Designing a minibinder for a Stenotrophomonas DUF4376 protein

A phenylalanine on a strand, with a proline and a histidine close by, marks this site on a DUF4376 domain-containing protein from Stenotrophomonas. Every structure and outcome here is computed, and none comes from a binding experiment.

Target sequence: MYQLTEEIDTIKCLQTGAFIPRGHRLWNDYEAWCTAGNEPEPVPPLFAPGSAQFHRFIRGKAWEWMAQCARDRGYDSIESCCSYVGSAVPRYAQDAIAMIAWRDGVNLALETIESTAEENAPDWRKVQAQLPQPDAFGWPAEQAPEIIGG

Starting binder, 71 residues: GRRVRYFVTVFRRDGTIRSIFIMEADEDDPDRARRARAAYRRQMARIDPELALEVAAEPDDEIEIELRRVA

A model of the two together, with the target as the first chain:
């Protein structure tokens, strides 16, 4: 009795309506339920694929995905990360170059997806799978996250 | 301050769980509760936009939360 959400690490319990994160003990109940042969309900469709509303929703999701990657690396925002282009600190400059390239790749891929919308990604999870992944642009997968202002 | 991870539990008015998520903060951050409420609103906007409208209208002092350090 669970439903997928737009976040891979969050499940909805349909009995209680509660959202539960991976790593919590209640997530173990979800995994046991799956091991018993059950499958969660799919992410609910919010907008018709190919609609302007769907495209705006998907662009918002893509922005938040990239923004979260920046925050996981300790930057305050995508813009903060990108502002280090030309920094004398090599790690900062590399991160900025990688984020700019990844953001540009994502935006170009979304333009293509939007022009061919009848071909089908019905929700954010499936669109995300078609987009350039951060490691293809030199964005390092990760270190233990720290929160860094600015 | 040391960086620590919290499970944030957000409760409905009837005491049942609305949402749980993970937040990092400095161990001695005096703004943990404010940060947790802001993070809750962002989570709702991402995963349940209809509920997010309802949540955005709630005053901060009516949002009951619990922070429990992730072991």
């Amino acid at each position: 009795m669970y439903q997928l959400t737009e976040e891979i690490d969050t499940i909805k319990c349909l009995q209680t309506g509660a959202f539960i994160p991976r790593g919590h003990r209640l997530w173990n109940d979800y995994e046991a339920w799956c091991t018993a042969g059950n499958e969660p309900e799919p992410v609910p469709p919010l907008f018709a694929p190919g609609s302007a509303q769907f495209h705006r929703f998907i662009r918002g999701k893509a922005w938040e995905w990239m923004a979260q990657c920046a925050r996981d690396r300790g930057y305050d925002s995508i813009e903060s990360c990108c502002s280090y282009v030309g920094s004398a600190v090599p790690r900062y400059a590399q991160d900025a170059i990688a984020m700019i390239a990844w953001r540009d790749g994502v935006n170009l891929a979304l333009e293509t997806i939007e022009s061919t919308a009848e071909e089908n990604a019905p929700d954010w999870r499936k669109v995300q799978a078609q987009l350039p992944q951060p490691d293809a642009f030199g964005w390092p997968a990760e270190q233990a996250p720290e929160i860094i202002g600015g | 301050g040391r960086r620590v991870r919290y499970f944030v539990t957000v409760f409905r008015r009837d005491g049942t769980i609305r949402s749980i998520f993970i937040m990092e903060a400095d161990e001695d951050d005096p703004d943990r509760a404010r940060r947790a409420r802001a993070a809750y609103r962002r989570q709702m906007a991402r995963i349940d936009p209809e509920l997010a409208l309802e949540v955005a209208a709630e005053p901060d002092d009516e949002i009951e939360i619990e922070l429990r350090r992730v072991a």

The binder's second strand pairs with the target's backbone at that phenylalanine, Phe19, while its first helix lies against target Glu7 and Lys61. All mutations are in the binder. Each variant is compared with the parent sequence, the best design up to that point.

Q: What does p.Arg12Phe + p.Arg18Ser do?

A: It is predicted to bind far worse. In the parent, loop residue Arg12 hydrogen bonds to the backbone of target Thr16 and Gly17, and strand residue Arg18 pairs backbone to backbone with target Phe19. Phenylalanine has no side-chain donor, but the variant cannot be placed reliably, and neither mutation is isolated.

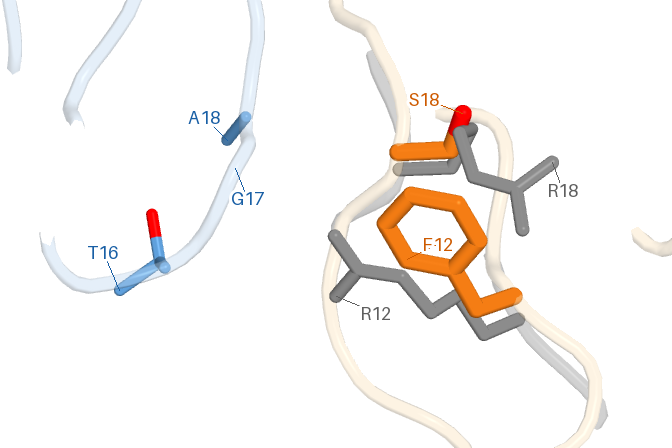
Binder p.Arg12Phe + p.Arg18Ser near target Thr16, Gly17 and Ala18, with old side chains gray, new ones orange and target residues blue. Only one of the repeated predictions is pictured each time, with dashes for its possible hydrogen bonds; a bond that most other predictions lack is treated as absent in the text.

Q: How does p.Arg18Leu + p.Phe21Tyr fare?

A: The modelled interaction gets much weaker, with no dependable binding position. Leucine could in principle keep the backbone bond of Arg18, and binder Phe21, on the same strand, only grazes target Pro21. The contacts leave this loss unexplained.

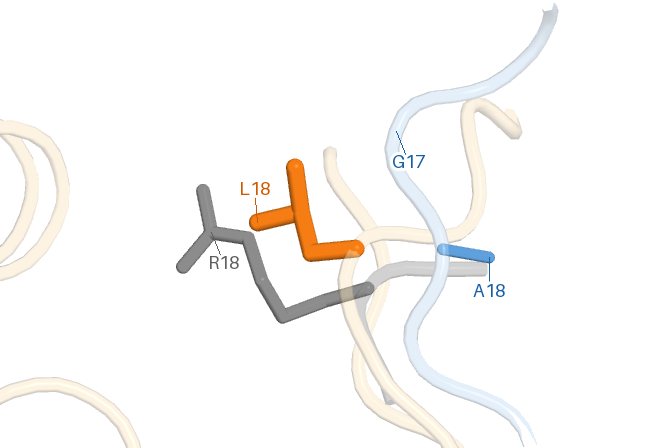
Binder p.Arg18Leu near target Gly17 and Ala18.

Q: What follows from p.Ile17Lys?

A: Predicted binding is greatly reduced, and the placement becomes uncertain. Binder Ile17, just before the pairing strand, rests against target Ala18. That nonpolar contact probably suits a branched hydrocarbon better than a flexible, charged chain.

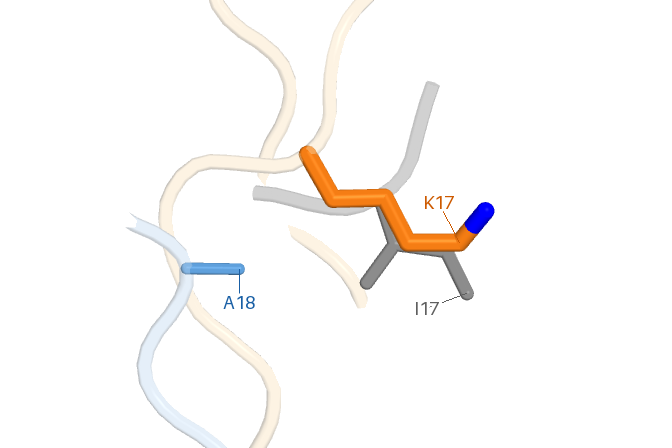
Binder p.Ile17Lys beside target Ala18.

Q: What about p.Ile47Tyr, in the first helix?

A: This variant is expected to be a weaker binder. Tyrosine keeps isoleucine's contacts with target Thr5, Glu7 and Phe19, reaches Thr10 and hydrogen bonds to Glu7. Binder Ile22 also meets target Pro21. These gains do not explain the outcome, though the ring may be too bulky here.

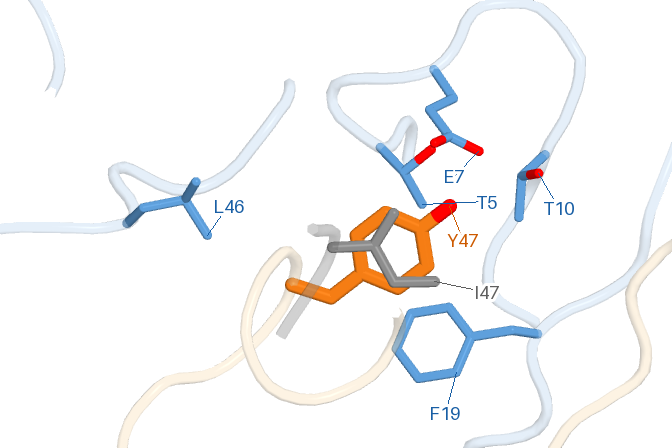
Binder p.Ile47Tyr among target Thr5, Glu7, Thr10 and Phe19.

Q: Where does p.Arg18Glu + p.Asp48Phe stand?

A: It comes out far behind in the prediction, without a credible complex. Binder Arg18 and loop residue Asp48 both contact target Phe19 in the parent. Either the charge reversal or the large new ring could be responsible.

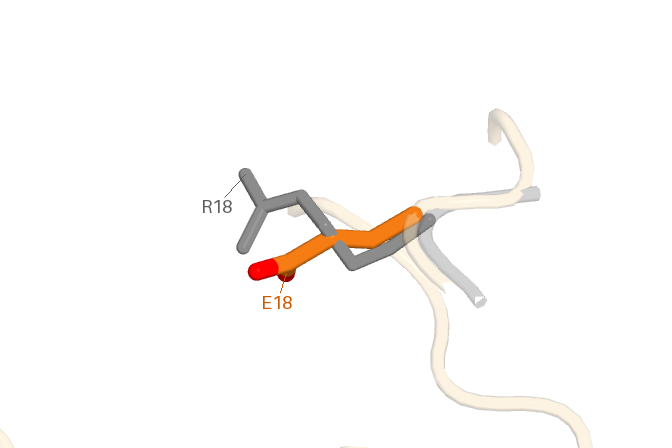
Binder p.Arg18Glu, with no target residue near enough to draw.

Q: What is the effect of p.Arg3His + p.Arg46Glu?

A: The modelled interaction gets far weaker. Binder position 3, on the first strand, makes no lasting contact either way. In the helix, Glu46 keeps the backbone bond to target Lys61 and forms a salt bridge with it, but the bridge from Arg46 to target Glu7 gives way to neighboring negative charges. Repulsion is a plausible cause, although untested alone.

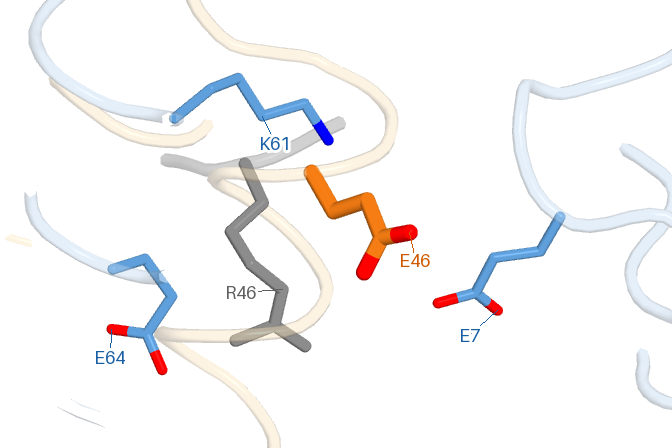
Binder p.Arg46Glu with target Glu7, Lys61 and Glu64.

Q: How does p.Phe7Tyr + p.Ser19Ile compare?

A: It is predicted to bind worse. On the binder's first strand, Phe7 lies against target Pro21, Gly23 and His24; tyrosine stays against Pro21 and His24 and hydrogen bonds to the backbone of Gly23 and His24. Binder Ile19 touches target Phe19 as serine did, but binder Met44 loses that contact, while binder Arg46 gains a salt bridge to target Glu64. No clear cause emerges.

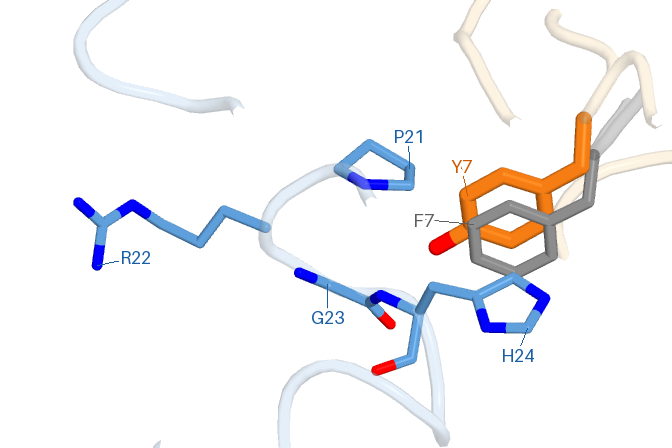
Binder p.Phe7Tyr beside target Pro21, Gly23 and His24.

Q: What happens with p.Phe7Gln + p.Ile47Lys?

A: Predicted binding drops sharply, and no reliable arrangement is found. Polar side chains replace the ring against target Pro21 and the isoleucine against target Phe19. Lost nonpolar contact at either place could account for it.

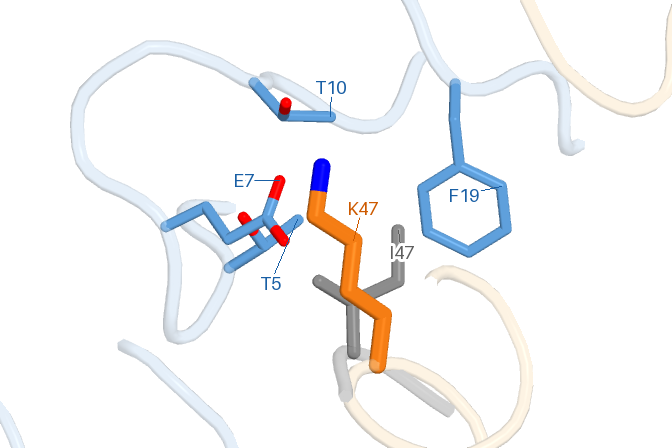
Binder p.Ile47Lys, overlaid on the parent's pose, near target Thr5, Glu7, Thr10 and Phe19.

Q: What does p.Arg12Tyr do alone?

A: It is expected to be a much weaker binder. The hydrogen bonds to target Thr16 and Gly17 disappear and the binder shifts, bringing its Asp48 against target Leu46 and its Leu51 against target Phe19. Arginine's long reach and multiple donors appear to anchor this loop.

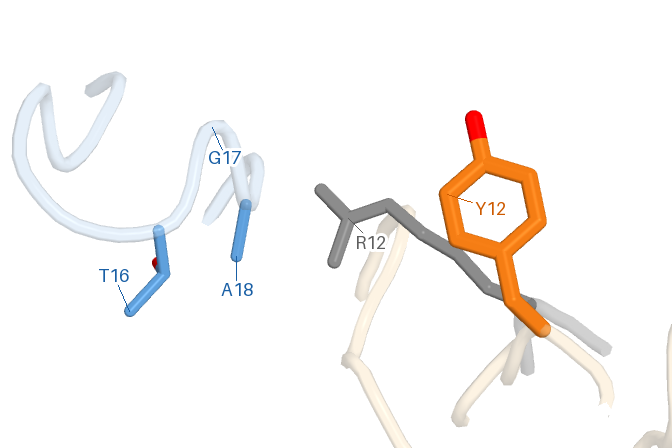
Binder p.Arg12Tyr near target Thr16, Gly17 and Ala18.

Q: And p.Arg12Phe + p.Ile47Ala?

A: This pair comes out far behind in the prediction, with its placement unresolved. Losing the donors of binder Arg12 may be enough, as the tyrosine result suggests. Alanine also offers less surface to target Thr5, Glu7 and Phe19, at an unknown cost.

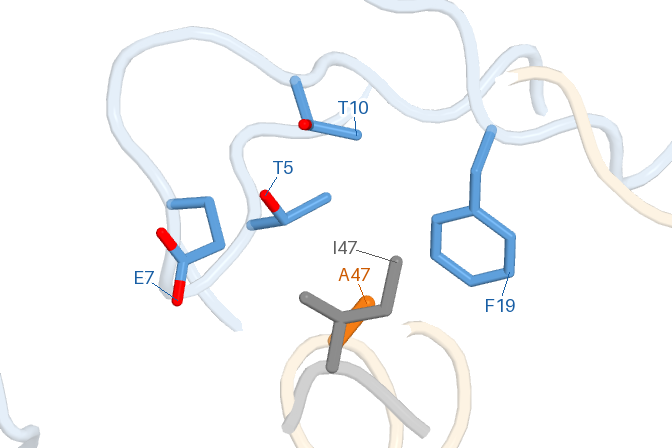
Binder p.Ile47Ala near target Thr5, Glu7, Thr10 and Phe19.

Q: What comes of p.Arg68Glu, on the third strand?

A: Predicted binding is improved, and this becomes the parent sequence. Arginine only brushes target His24, and glutamate makes no persistent contact, though binder Ile22 now meets target Pro21. The contacts explain little, but a negative charge may suit a region containing target Arg25.

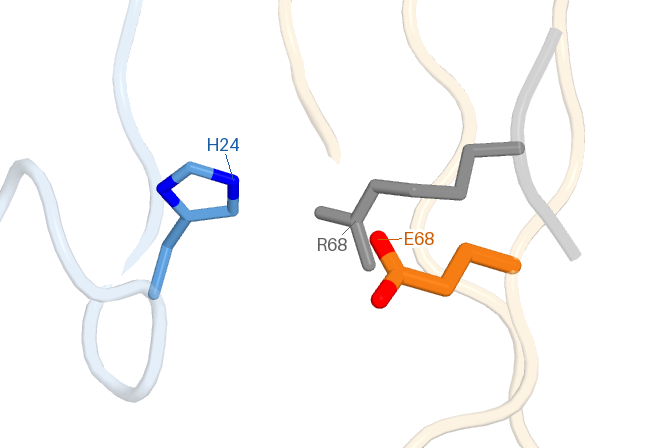
Binder p.Arg68Glu near target His24.

Q: How does p.Ile20Trp + p.Arg46Ala perform?

A: It is predicted to bind far worse, and no trustworthy complex results. Binder Ile20 pairs with the backbone of target Phe19 and nestles against Pro21 and His24, where tryptophan may not fit. Alanine also cannot form the salt bridge to target Glu7, so the blame cannot be assigned.

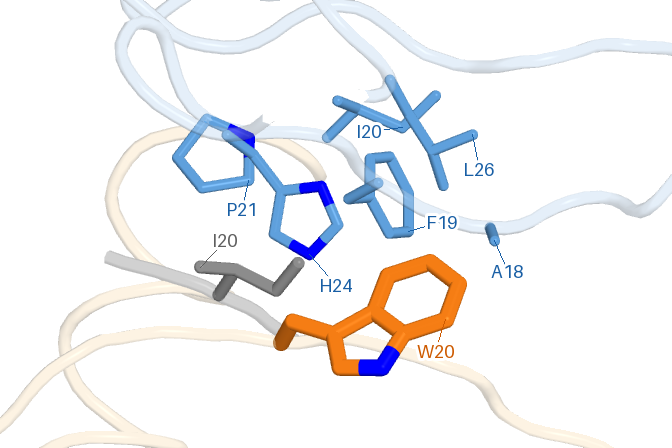
Binder p.Ile20Trp among target Phe19, Pro21, His24 and Leu26.

Q: What does p.Arg46Met + p.Ile47Thr bring?

A: The modelled interaction gets stronger, and both mutations are carried forward. Met46 gives up the salt bridge but lies along target Glu7, Lys61 and Glu64, keeping the backbone bond to Lys61. Thr47 retains isoleucine's partners, adds target Thr10 and forms a backbone bond with target Glu6. In the second helix, binder Pro49, Glu50 and Leu51 gain contact with target Phe47, Leu46 and Phe19, respectively. The pair may let the helices settle closer.

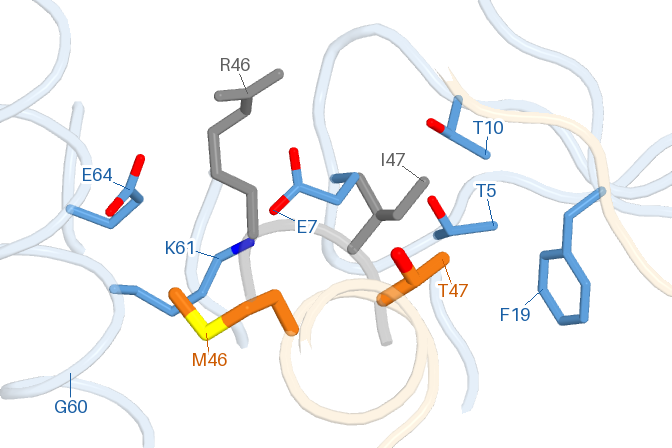
Binder p.Arg46Met + p.Ile47Thr with target Thr5, Glu7, Thr10, Phe19, Lys61 and Glu64.

Q: What is the result of p.Pro49Ser?

A: Predicted binding is reduced. Serine hydrogen bonds to target Glu6 but abandons proline's contacts with target Leu46, Phe47 and Phe57. Binder Met46 also stops leaning on target Lys61, and Thr47 on target Glu7. Covering the hydrophobic patch seems worth more than the new polar bonds.

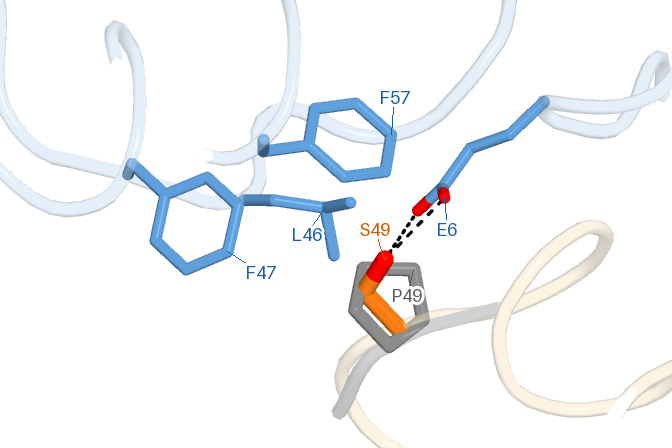
Binder p.Pro49Ser with target Glu6, Leu46, Phe47 and Phe57.

Q: How does p.Met44Trp turn out?

A: It is expected to be a far weaker binder. This helix position still touches target Phe19, but the binder moves. Its Arg12 loses the bond to target Gly17, its Ser19 leaves target Phe19, and its Met46 loses the backbone bond to target Lys61. The large ring probably wedges the partners out of alignment.

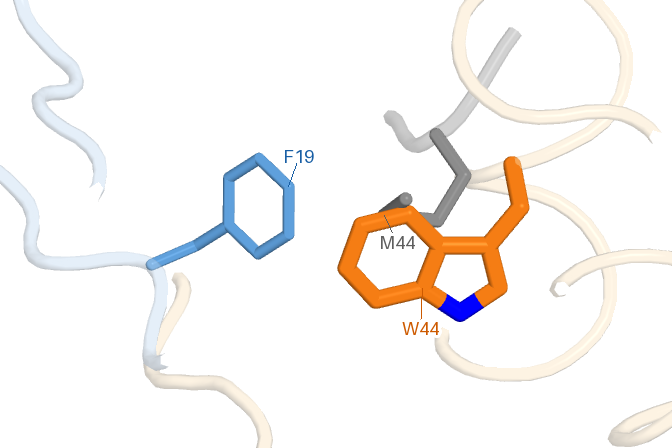
Binder p.Met44Trp beside target Phe19.

Q: What about p.Ile17Gly + p.Phe21Tyr?

A: The modelled interaction gets much weaker, with no convincing placement. Glycine removes the side chain covering target Ala18 and may loosen the loop, consistent with the lysine result. The tyrosine, near target Pro21, could also contribute.

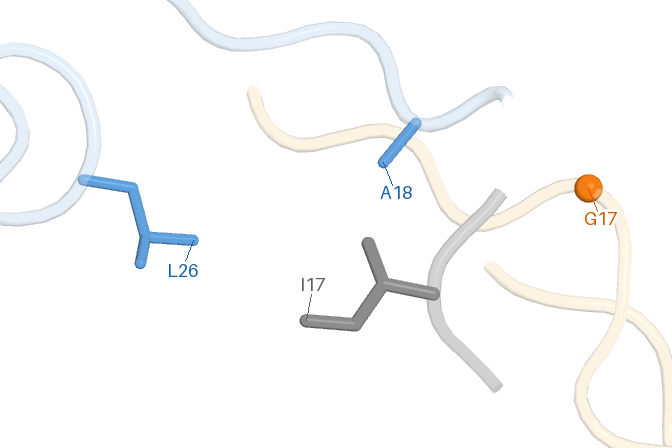
Binder p.Ile17Gly, overlaid on the parent's pose, near target Ala18 and Leu26.

Q: What does p.Arg12Lys + p.Arg18Met change?

A: Predicted binding is greatly reduced. Binder Lys12 bonds to the backbone of target Thr16 but misses Gly17, while Met18 preserves the strand pairing. Positive charge alone may not substitute for arginine's broad, branched tip, although the methionine's share is unknown.

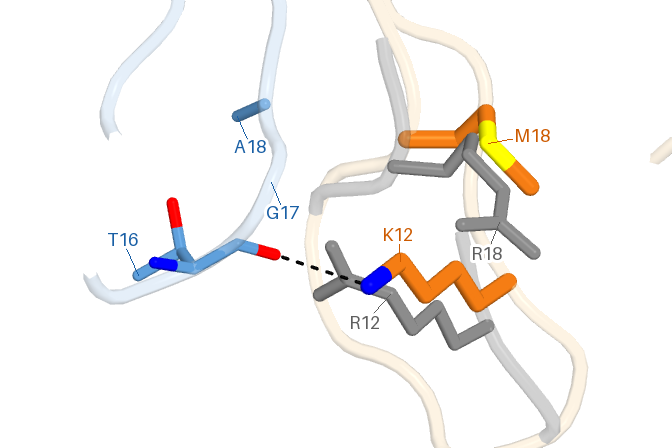
Binder p.Arg12Lys + p.Arg18Met near target Thr16, Gly17 and Ala18.

Q: Where does p.Ser19Leu + p.Arg42Tyr land?

A: It comes out ahead in the prediction and becomes the parent sequence. Binder Leu19 offers target Phe19 a larger nonpolar surface than serine. In the first helix, Arg42 had no regular partner, whereas Tyr42 rests against target Glu64 and hydrogen bonds to it. Binder Ile22 and Met44 lose contact with target Pro21 and Phe19, respectively. Either mutation could supply the gain.

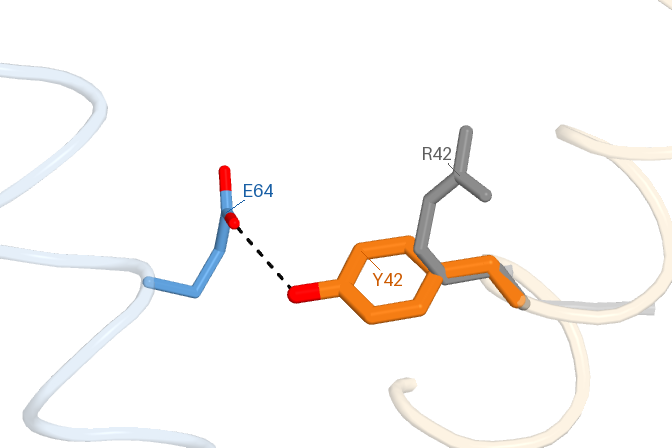
Binder p.Arg42Tyr beside target Glu64.

Q: How does p.Phe7Ile + p.Glu50Asp fare?

A: It is predicted to bind far worse, with no dependable position on the target. Isoleucine lacks the flat face that covers target Pro21, Gly23 and His24, and the shorter aspartate may miss target Leu46. Either loss could matter.

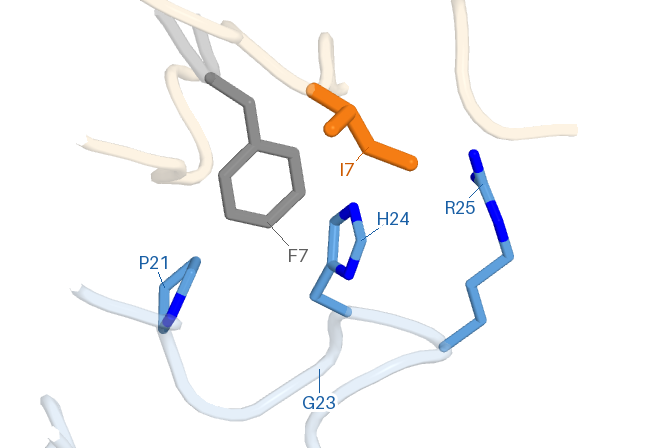
Binder p.Phe7Ile near target Pro21, Gly23, His24 and Arg25.

The best design overall carries p.Ser19Leu + p.Arg42Tyr + p.Arg46Met + p.Ile47Thr + p.Arg68Glu and is predicted to bind far better than the start. Its interface is modelled with confidence, and binder Glu68 now forms a salt bridge with target Arg25.

Final sequence: GRRVRYFVTVFRRDGTIRLIFIMEADEDDPDRARRARAAYRYQMAMTDPELALEVAAEPDDEIEIELERVA

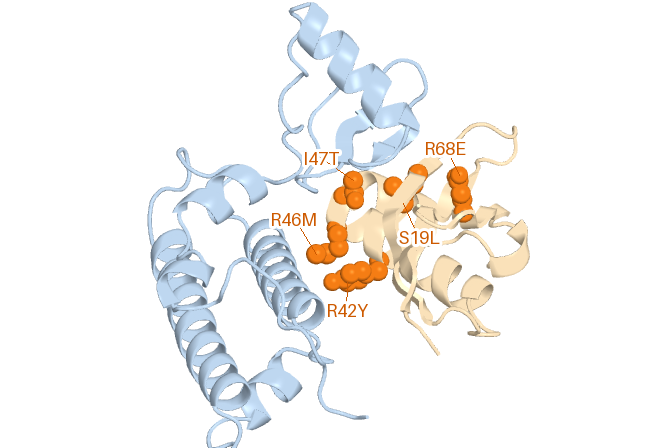
The whole final complex, with the target pale blue, the binder pale orange and side chains that differ from the start as orange spheres.

The predictions favor a binder whose positions 18 and 20 pair with the backbone of target Phe19, with Arg12 bonding to target Thr16 and Gly17, nonpolar Ile17 over target Ala18, and Pro49 on the target's hydrophobic patch. They also favor acidic Glu68 near target Arg25. Uncharged Met46 with small Thr47, and nonpolar Leu19 with hydrogen-bonding Tyr42, are supported as pairs. Binder Phe7, Arg18 and Ile20 look worth keeping, though each is changed only alongside another mutation.

The predictions disfavor large rings at binder positions 12, 44 and 47, lysine at 17, serine at 49 and, less certainly, a negative charge at 46 beside target Glu7. They give little support to adding hydrogen bonds at the expense of a close nonpolar fit.